Target, a DUF6916 family protein from Sphingomonas (possibly one domain of it): MTDVAIDRKELEDFEPHVGTTFSIVAEGLPPLPMLLEEIKALKHNSQDLRAPFDLIFRGNDELLPQGLYQFRHDAIGDVAIFIVPVAKGADGVRYCATFN

Starting binder, a 93-residue minibinder: SEKERVRKAKILNKKLSPKIDKIAEAKSPKEAEKVIKEVEKVSKKHVDSKELIEKFMNSLREAVKKRKKMTPFEYKAALDIAMTRFLIKKFLN

The two are predicted to dock like this:
């Protein structure tokens, strides 16, 4: 029983949008498409405030460094998401975003 | 507020990222451990939770232990995931 003041998006907020494209937005740059490919529920232990999960995004071939990016989605709106590049494939770079 | 938490997460990420890079580039586990202790020192200036810091340090050490079973890309990702989970747990959870 810990922090109830955090306004965090939950797995259920993202689940209807698997297979849709978010955009990373930044001033002066064109939006960068980020396909939400998958949501992975993580093991929830008794100390977690909320159920943890990972999002897997696929971008283009440009490798973005790890960091906190502003994502935009028509249904969800704007959300700051921390991403880490985790795989390079022929169809783009994949990134992991953890919510815990 | 969320804006303030995001700001704090970005500040600490900027301070820690170069040190995570140094761990990734370390030539030996001993060199990596030296930098892990630097990461711990910086983290303690921004985060009061001994438990979160200990989990972060242990995650980095586990990645170093498993380095030879990973490509350089995978190893960097493992180190970055450790740091990201620490920052999210403290500031964005």
């Amino acid at each position: 029983m810990t922090d109830v003041a955090i306004d965090r998006k939950e797995l259920e907020d993202f689940e209807p949008h698997v297979g849709t494209t978010f955009s990373i937005v930044a001033e002066g740059l064109p939006p960068l498409p980020m396909l939400l490919e998958e949501i992975k529920a993580l093991k929830h232990n008794s100390q977690d405030l909320r159920a943890p999960f990972d999002l897997i995004f696929r971008g283009n071939d440009e490798l973005l460094p790890q960091g906190l990016y502003q994502f935009r989605h028509d249904a969800i709106g704007d959300v700051a998401i921390f991403i880490v590049p985790v795989a390079k494939g022929a169809d783009g770079v994949r990134y992991c975003a953890t919510f815990n | 507020s969320e804006k303030e938490r995001v700001r704090k997460a970005k500040i600490l990420n900027k301070k820690l990222s170069p040190k995570i890079d140094k761990i990734a580039e370390a030539k030996s586990p001993k060199e990596a451990e030296k930098v892990i202790k630097e990461v711990e020192k910086v983290s303690k200036k921004h985060v009061d939770s001994k438990e979160l810091i200990e989990k972060f340090m242990n995650s980095l050490r586990e990645a170093v232990k498993k380095r030879k079973k990973m490509t350089p890309f995978e190893y960097k990702a493992a180190l970055d995931i450790a740091m990201t989970r620490f920052l999210i747990k403290k500031f964005l959870n």

The binder meets a largely nonpolar face of the target's strands. Its helix 4 runs across the target's Phe82, Val84, Val86 and Thr98, while helix 1 lies beside Gln66 and Leu68. All structures and effects here are a model's predictions, plausible but never measured. Each round mutates the current lead, the best design so far, and is compared with it.

In round 1, what happens when the binder's Ser17, in helix 1, is mutated to Met?

Result: The mutation is predicted to weaken binding. Serine forms a hydrogen bond with the target's Gln66, whereas methionine only rests against it. Losing that polar pairing is a likely cost, despite a new hydrogen bond from the binder's Asn93 to the target's Arg50. Ser17 stays.

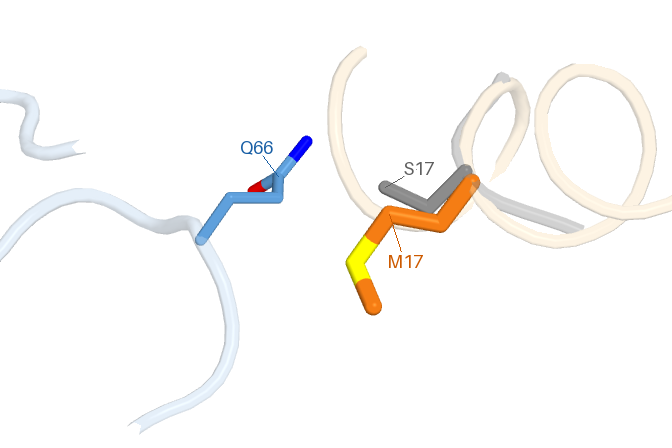
Ser17 to Met beside the target's Gln66, with the old side chain gray, the new one orange and target residues blue. Only one of the repeated predictions is pictured each time, with dashes for its possible hydrogen bonds; a bond that most other predictions lack is treated as absent in the text.

Round 2 mutates Phe73 to Ile and Asp80 to Glu, both in helix 4. How does the design fare?

Result: The predicted effect is strongly negative, and the model can no longer place the binder reliably. In the current lead, Phe73 nestles among the target's Leu63 and Pro85 through Lys88, while Asp80 touches Gln66 and Val84. Isoleucine may be too small to replace the broad ring, but this round cannot separate the mutations. Both are dropped.

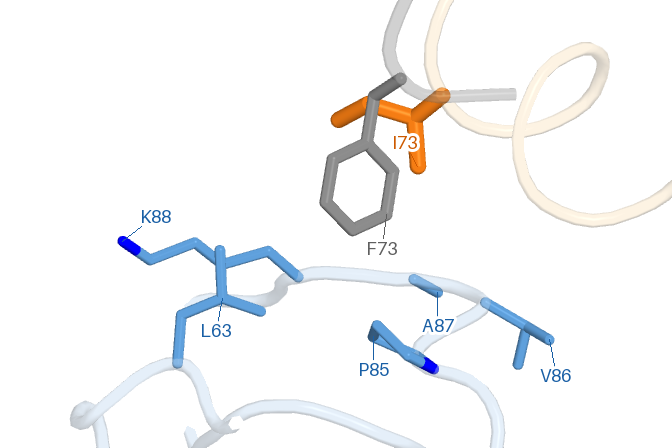
Phe73 to Ile, with the target's Leu63, Pro85, Val86, Ala87 and Lys88.

What does Glu2 to Tyr, at the start of helix 1, do in round 3?

Result: It is predicted to strengthen binding greatly. Glutamate has no lasting contact with the target, but tyrosine lies against the target's Ile6 and Asp7. The ring probably helps by covering new surface, and removing a negative charge near Asp7 may also count. The binder's Thr84 gains a hydrogen bond to the target's Gln66 as well. This design becomes the current lead.

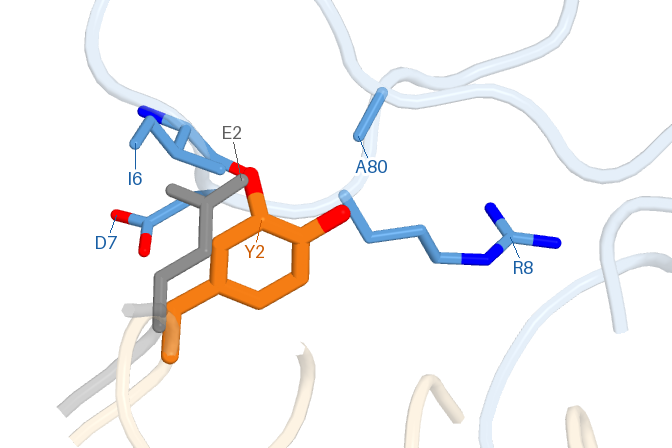
Glu2 to Tyr, with the target's Ile6, Asp7, Arg8 and Ala80.

Round 4 combines Met57 to Lys in helix 3 with Ile88 to Asn in helix 4. What follows?

Result: The predicted effect is positive. Neither residue at position 57 keeps any contact with the target. Ile88 leans on the target's Phe82 and Thr98, whereas asparagine hydrogen-bonds to both the side chain and backbone of Thr98. An amide suits such polar partners, though the gain belongs to the two mutations together.

Nearby, the binder's Ile81 reaches the target's Cys96, and Met83 and Thr84 settle against the target's Gln66. Thr84 loses its hydrogen bond there, and Lys89 its salt bridge to the target's Asp48. Both mutations join Tyr2 in the current lead.

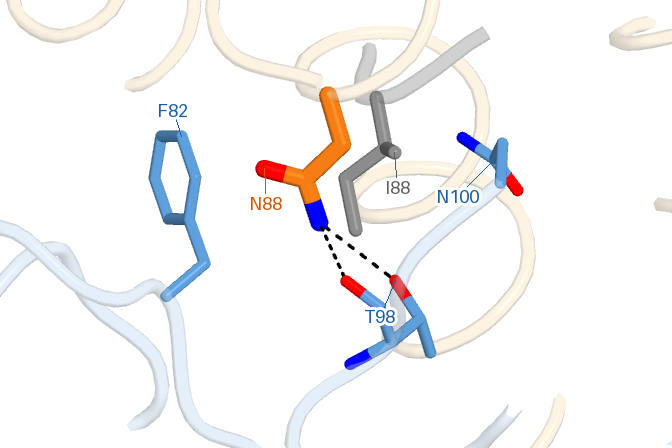
Ile88 to Asn, with the target's Phe82, Thr98 and Asn100.

How does helix 4 take Thr84 to Ala together with Leu92 to Ile in round 5?

Result: Predicted binding is about the same. Of Thr84's target partners, Gln66, Phe82 and Val84, alanine keeps only Phe82. Leu92 touches the target's Leu68 and Phe82, and isoleucine keeps Leu68. These thinner contacts seem tolerable, perhaps because both replacements still suit a nonpolar surface. The current lead is unchanged.

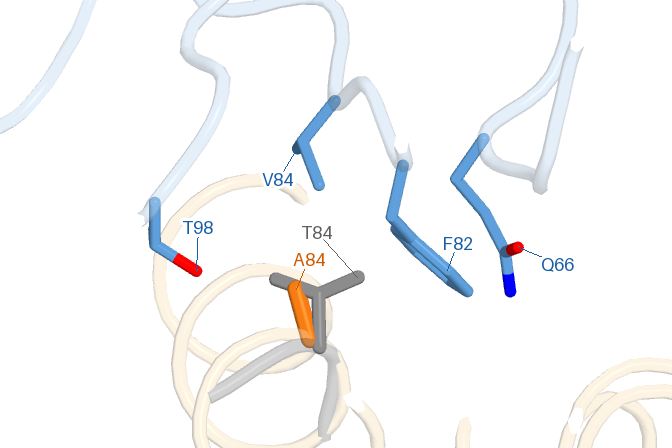
Thr84 to Ala, with the target's Gln66, Phe82, Val84 and Thr98.

In round 6, what comes of Leu87 to Phe and Lys90 to Ala, both in helix 4?

Result: The pair is predicted to weaken binding. Position 87 touches the target's Phe82 before and after, and position 90 stays clear of the target. The binder's Ile81 loses the target's Cys96, and Met83 and Thr84 leave Gln66, although other contacts form with Gln66 and Asn100. The bulkier ring may shift the helix, but a cost from Ala90 cannot be excluded. Neither is kept.

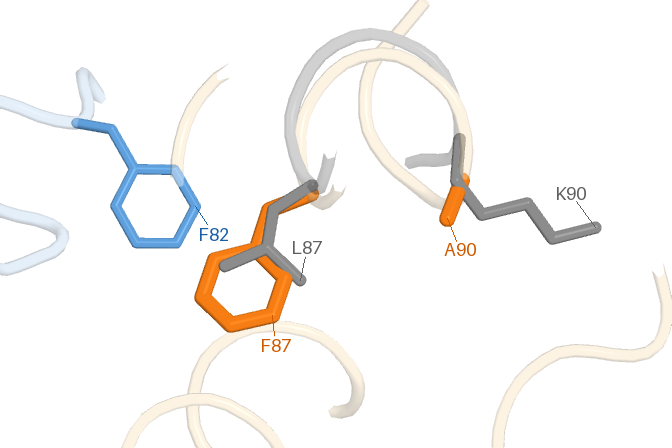
Leu87 to Phe and Lys90 to Ala, with the target's Phe82.

What does Asp80 to Glu do by itself in round 7?

Result: The predicted effect is neutral. Glutamate keeps the same charge and the same target neighbors, Gln66 and Val84, so there appears to be room for its extra length. This points to the loss of Phe73 as the likelier problem in round 2, although the lead has changed since then. Asp80 stays.

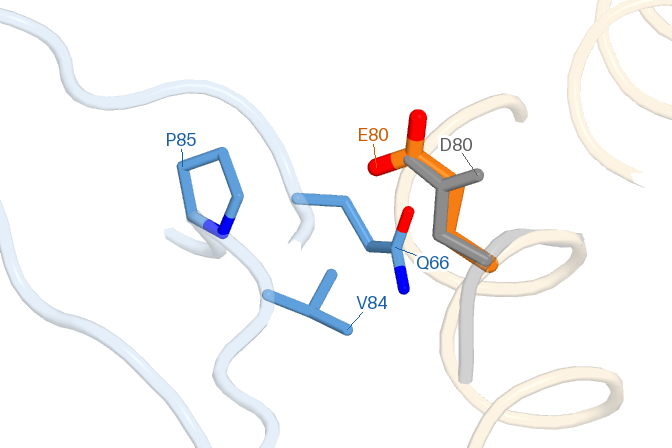
Asp80 to Glu, with the target's Gln66, Val84 and Pro85.

Round 8 pairs Asn13 to Thr in helix 1 with Leu87 to Val in helix 4. What is the effect?

Result: Binding is predicted to weaken. Both positions still touch the target's Phe82, but threonine lacks Asn13's hydrogen bond to Gln66. The binder's Ala9 also loses Phe82, and Met83 and Thr84 lose Gln66. These shorter, branched side chains may fit less well, in ways that new hydrogen bonds from Ser17 and Thr84 do not offset. Both are discarded.

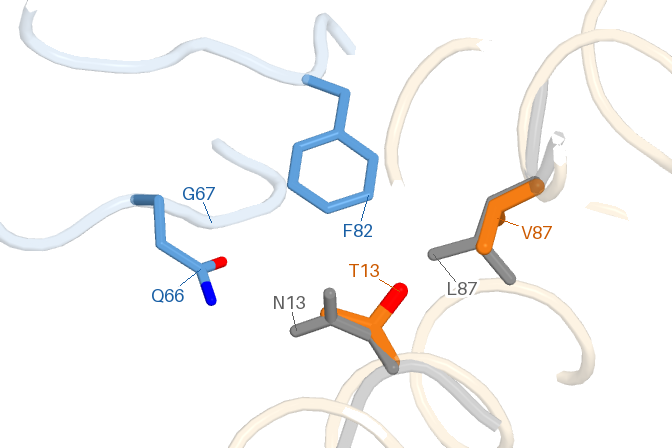
Asn13 to Thr and Leu87 to Val, with the target's Gln66, Gly67 and Phe82.

What about Lys10 to Thr in helix 1 with Leu92 to Asp in helix 4, in round 9?

Result: The predicted effect is negative. Lysine's long chain lies along the target's Leu68, which threonine only grazes. Aspartate trades Leu92's contacts with Leu68 and Phe82 for a salt bridge to the target's Arg8, and the binder's Asn88 loses a hydrogen bond to Thr98. The salt bridge apparently cannot repay these losses, though either mutation could be responsible. The current lead stands.

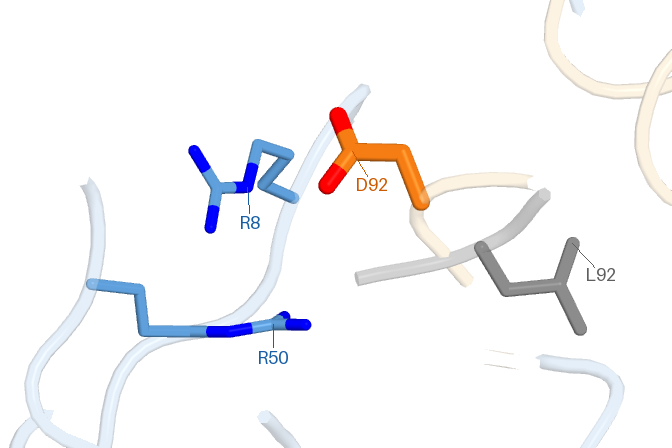
Leu92 to Asp near the target's Arg8 and Arg50, with the old binder laid onto the new pose.

In round 10, how does Leu87 to His fare?

Result: This single mutation is predicted to weaken binding sharply. Histidine still touches the target's Phe82, but the binder's Ala9 loses that ring, and Met83 and Thr84 lose the target's Gln66. These changes alone do not explain so large a drop. With rounds 6 and 8, it suggests that leucine's shape matters here, and histidine's polarity may add a further cost. Leu87 stays.

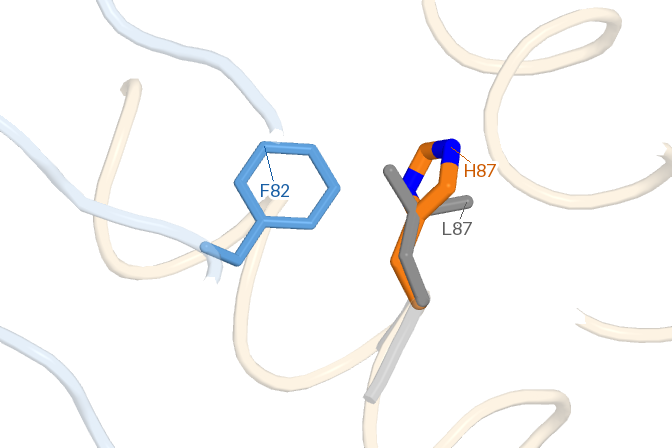
Leu87 to His, with the target's Phe82.

What happens with Leu92 to Val in round 11?

Result: Predicted binding hardly changes. Valine gives up leucine's close contact with the target's Leu68 and Phe82, only brushing Arg8, Ala80 and Phe82. The binder's neighboring Asn93 rearranges its hydrogen bonds, losing one to the target's Arg50 and gaining one to the Ala80 backbone. That may compensate, or tight packing may simply be dispensable here. Leu92 is retained.

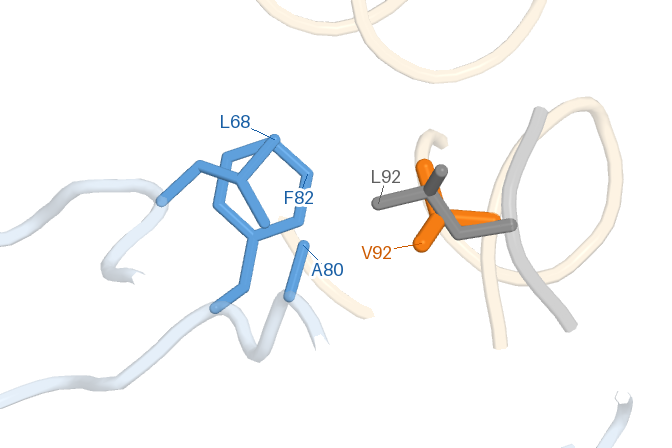
Leu92 to Val, with the target's Leu68, Ala80 and Phe82.

Round 12 mutates Ala9 to Phe in helix 1. How does the design respond?

Result: The predicted effect is strongly negative. Alanine sits against the target's Phe82, and the new ring reaches Leu68 as well. However, the binder's Asn13 loses its hydrogen bond to the target's Gln66, and Met83 and Thr84 part from that residue too. The ring is probably too large for the space and displaces its neighbors. Ala9 remains.

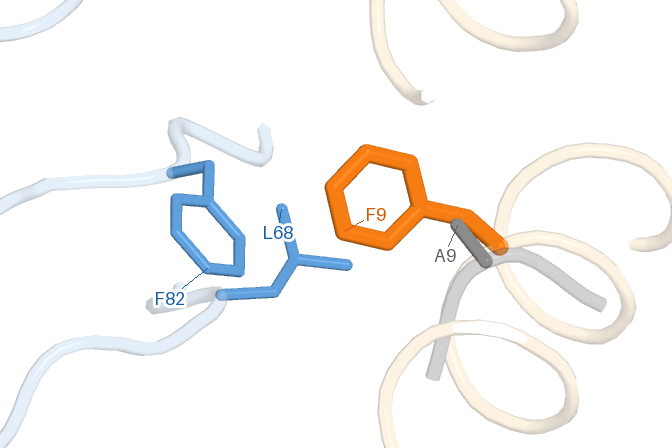
Ala9 to Phe, with the target's Leu68 and Phe82.

In round 13, what comes of Arg5 to Asn with Asn13 to Thr, both in helix 1?

Result: Together they are predicted to weaken binding greatly. In the current lead, Arg5 forms salt bridges with the target's Asp3 and Asp7 and hydrogen-bonds to the Asp3 backbone. Short, uncharged asparagine holds none of these. Thr13 again keeps the target's Phe82 but lacks the hydrogen bond to Gln66. Both losses may contribute, and neither mutation is kept.

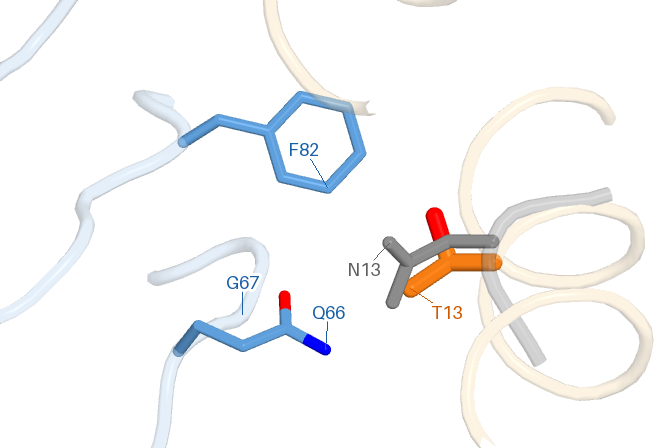
Asn13 to Thr, with the target's Gln66, Gly67 and Phe82.

How do Asp80 to Glu and Ile81 to Leu, neighbors in helix 4, fare in round 14?

Result: The predicted effect is roughly neutral. Glutamate again touches the target's Gln66 and Val84, and leucine keeps isoleucine's contacts with Val84 and Cys96. Similar chemistry seems sufficient at both positions, even though the binder's Met83 slips away from Gln66. The current lead stays in place.

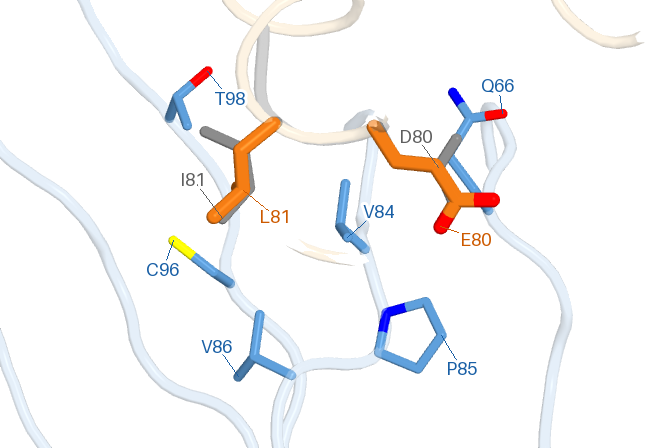
Ile81 to Leu and Asp80 to Glu, with the target's Gln66, Val84, Pro85, Val86, Cys96 and Thr98.

Round 15 makes Arg5 to Phe and Ala9 to Ser in helix 1. What follows?

Result: Predicted binding falls steeply. Phenylalanine has no charge to offer the target's Asp3 and Asp7 and finds no stable contact. Serine, more polar than alanine, only skims the target's Phe82, and the binder's Asn88 loses a hydrogen bond to Thr98. The missing salt bridges are a plausible cause, but Ser9 may share the blame. Both are dropped.

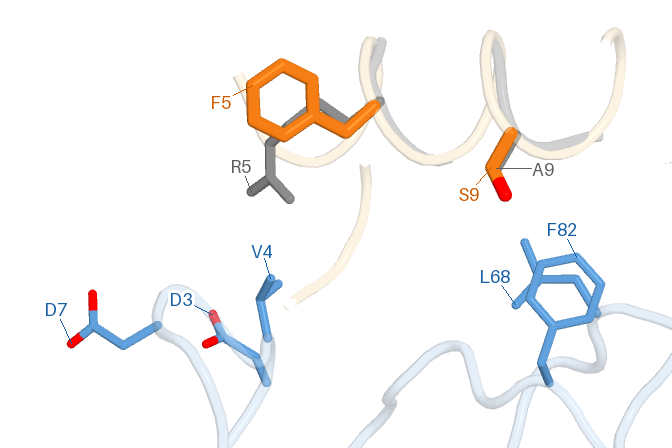
Arg5 to Phe and Ala9 to Ser, with the target's Asp3, Val4, Asp7, Leu68 and Phe82.

What does Tyr2 to Phe do in round 16?

Result: It leaves predicted binding about level. In the current lead, tyrosine rests on the target's Asp7 and hydrogen-bonds to the Ala80 backbone. Phenylalanine lacks the hydroxyl for that bond but keeps the Asp7 contact, so the bond seems to add little to the gain from round 3. Tyr2 stays.

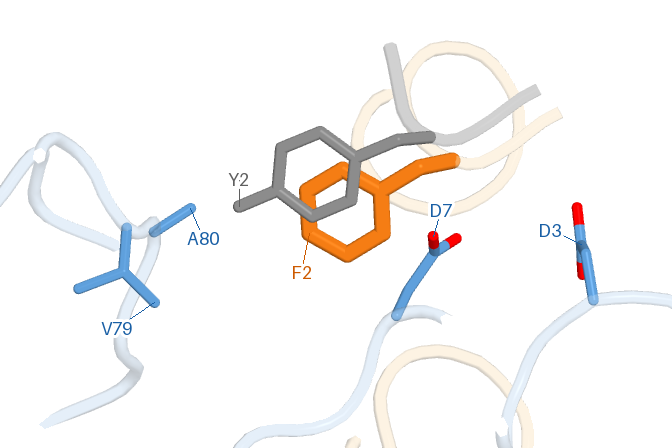
Tyr2 to Phe, with the target's Asp3, Asp7, Val79 and Ala80.

In round 17, what is the effect of Arg5 to Tyr?

Result: The mutation is predicted to weaken binding. Tyrosine makes only glancing contact with the target's Asp3, and the salt bridges to Asp3 and Asp7 disappear. Made alone, this change supports the inference that the acidic patch favors a long, positive side chain. Arg5 stays.

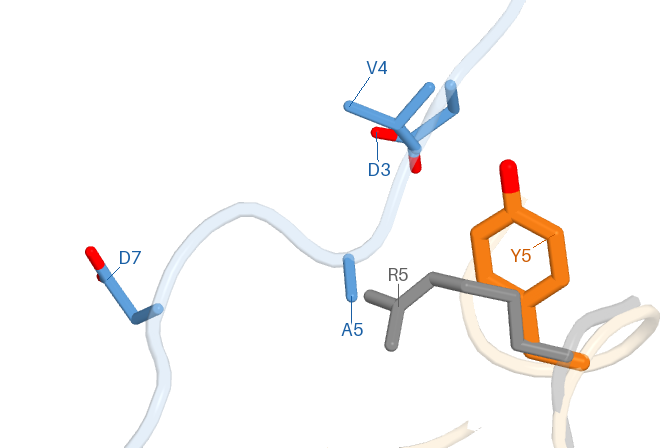
Arg5 to Tyr, with the target's Asp3, Val4, Ala5 and Asp7.

The best design overall comes from round 4 and carries Glu2 to Tyr, Met57 to Lys and Ile88 to Asn. It is predicted to bind far more strongly than the starting binder, and its modelled interface is confident.

Final binder: SYKERVRKAKILNKKLSPKIDKIAEAKSPKEAEKVIKEVEKVSKKHVDSKELIEKFKNSLREAVKKRKKMTPFEYKAALDIAMTRFLNKKFLN

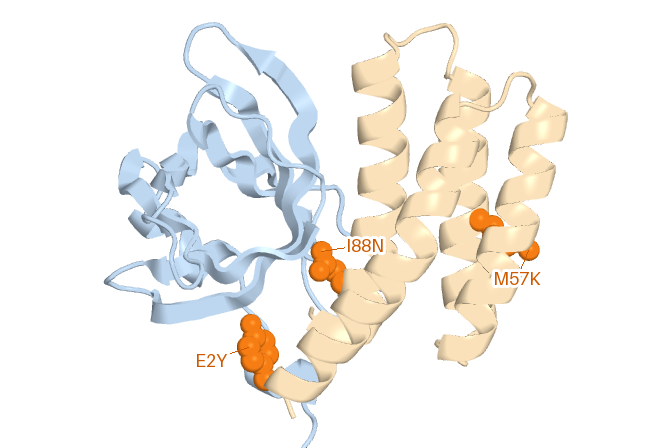
The whole final complex, with the target pale blue, the binder pale orange and the side chains that differ from the start as orange spheres.

What does this target want from a binder? At its acidic patch, Asp3 and Asp7, the predictions favor an aromatic ring at binder position 2 and arginine at 5. Around the target's Phe82 they favor a close fit, with a small alanine at 9 and leucine at 87. On evidence from paired mutations, they also favor asparagine at 13 and 88 for hydrogen bonds to the target's Gln66 and Thr98, and phenylalanine at 73 beside Leu63 and Pro85 through Lys88.

The predictions tolerate either acidic residue at binder position 80, leucine at 81, alanine at 84, and isoleucine or valine at 92. They argue against uncharged replacements at 5, a bulky ring at 9, methionine at 17 and histidine at 87. Aspartate at 92 together with a shortened side chain at 10 is also disfavored, even though it adds a salt bridge.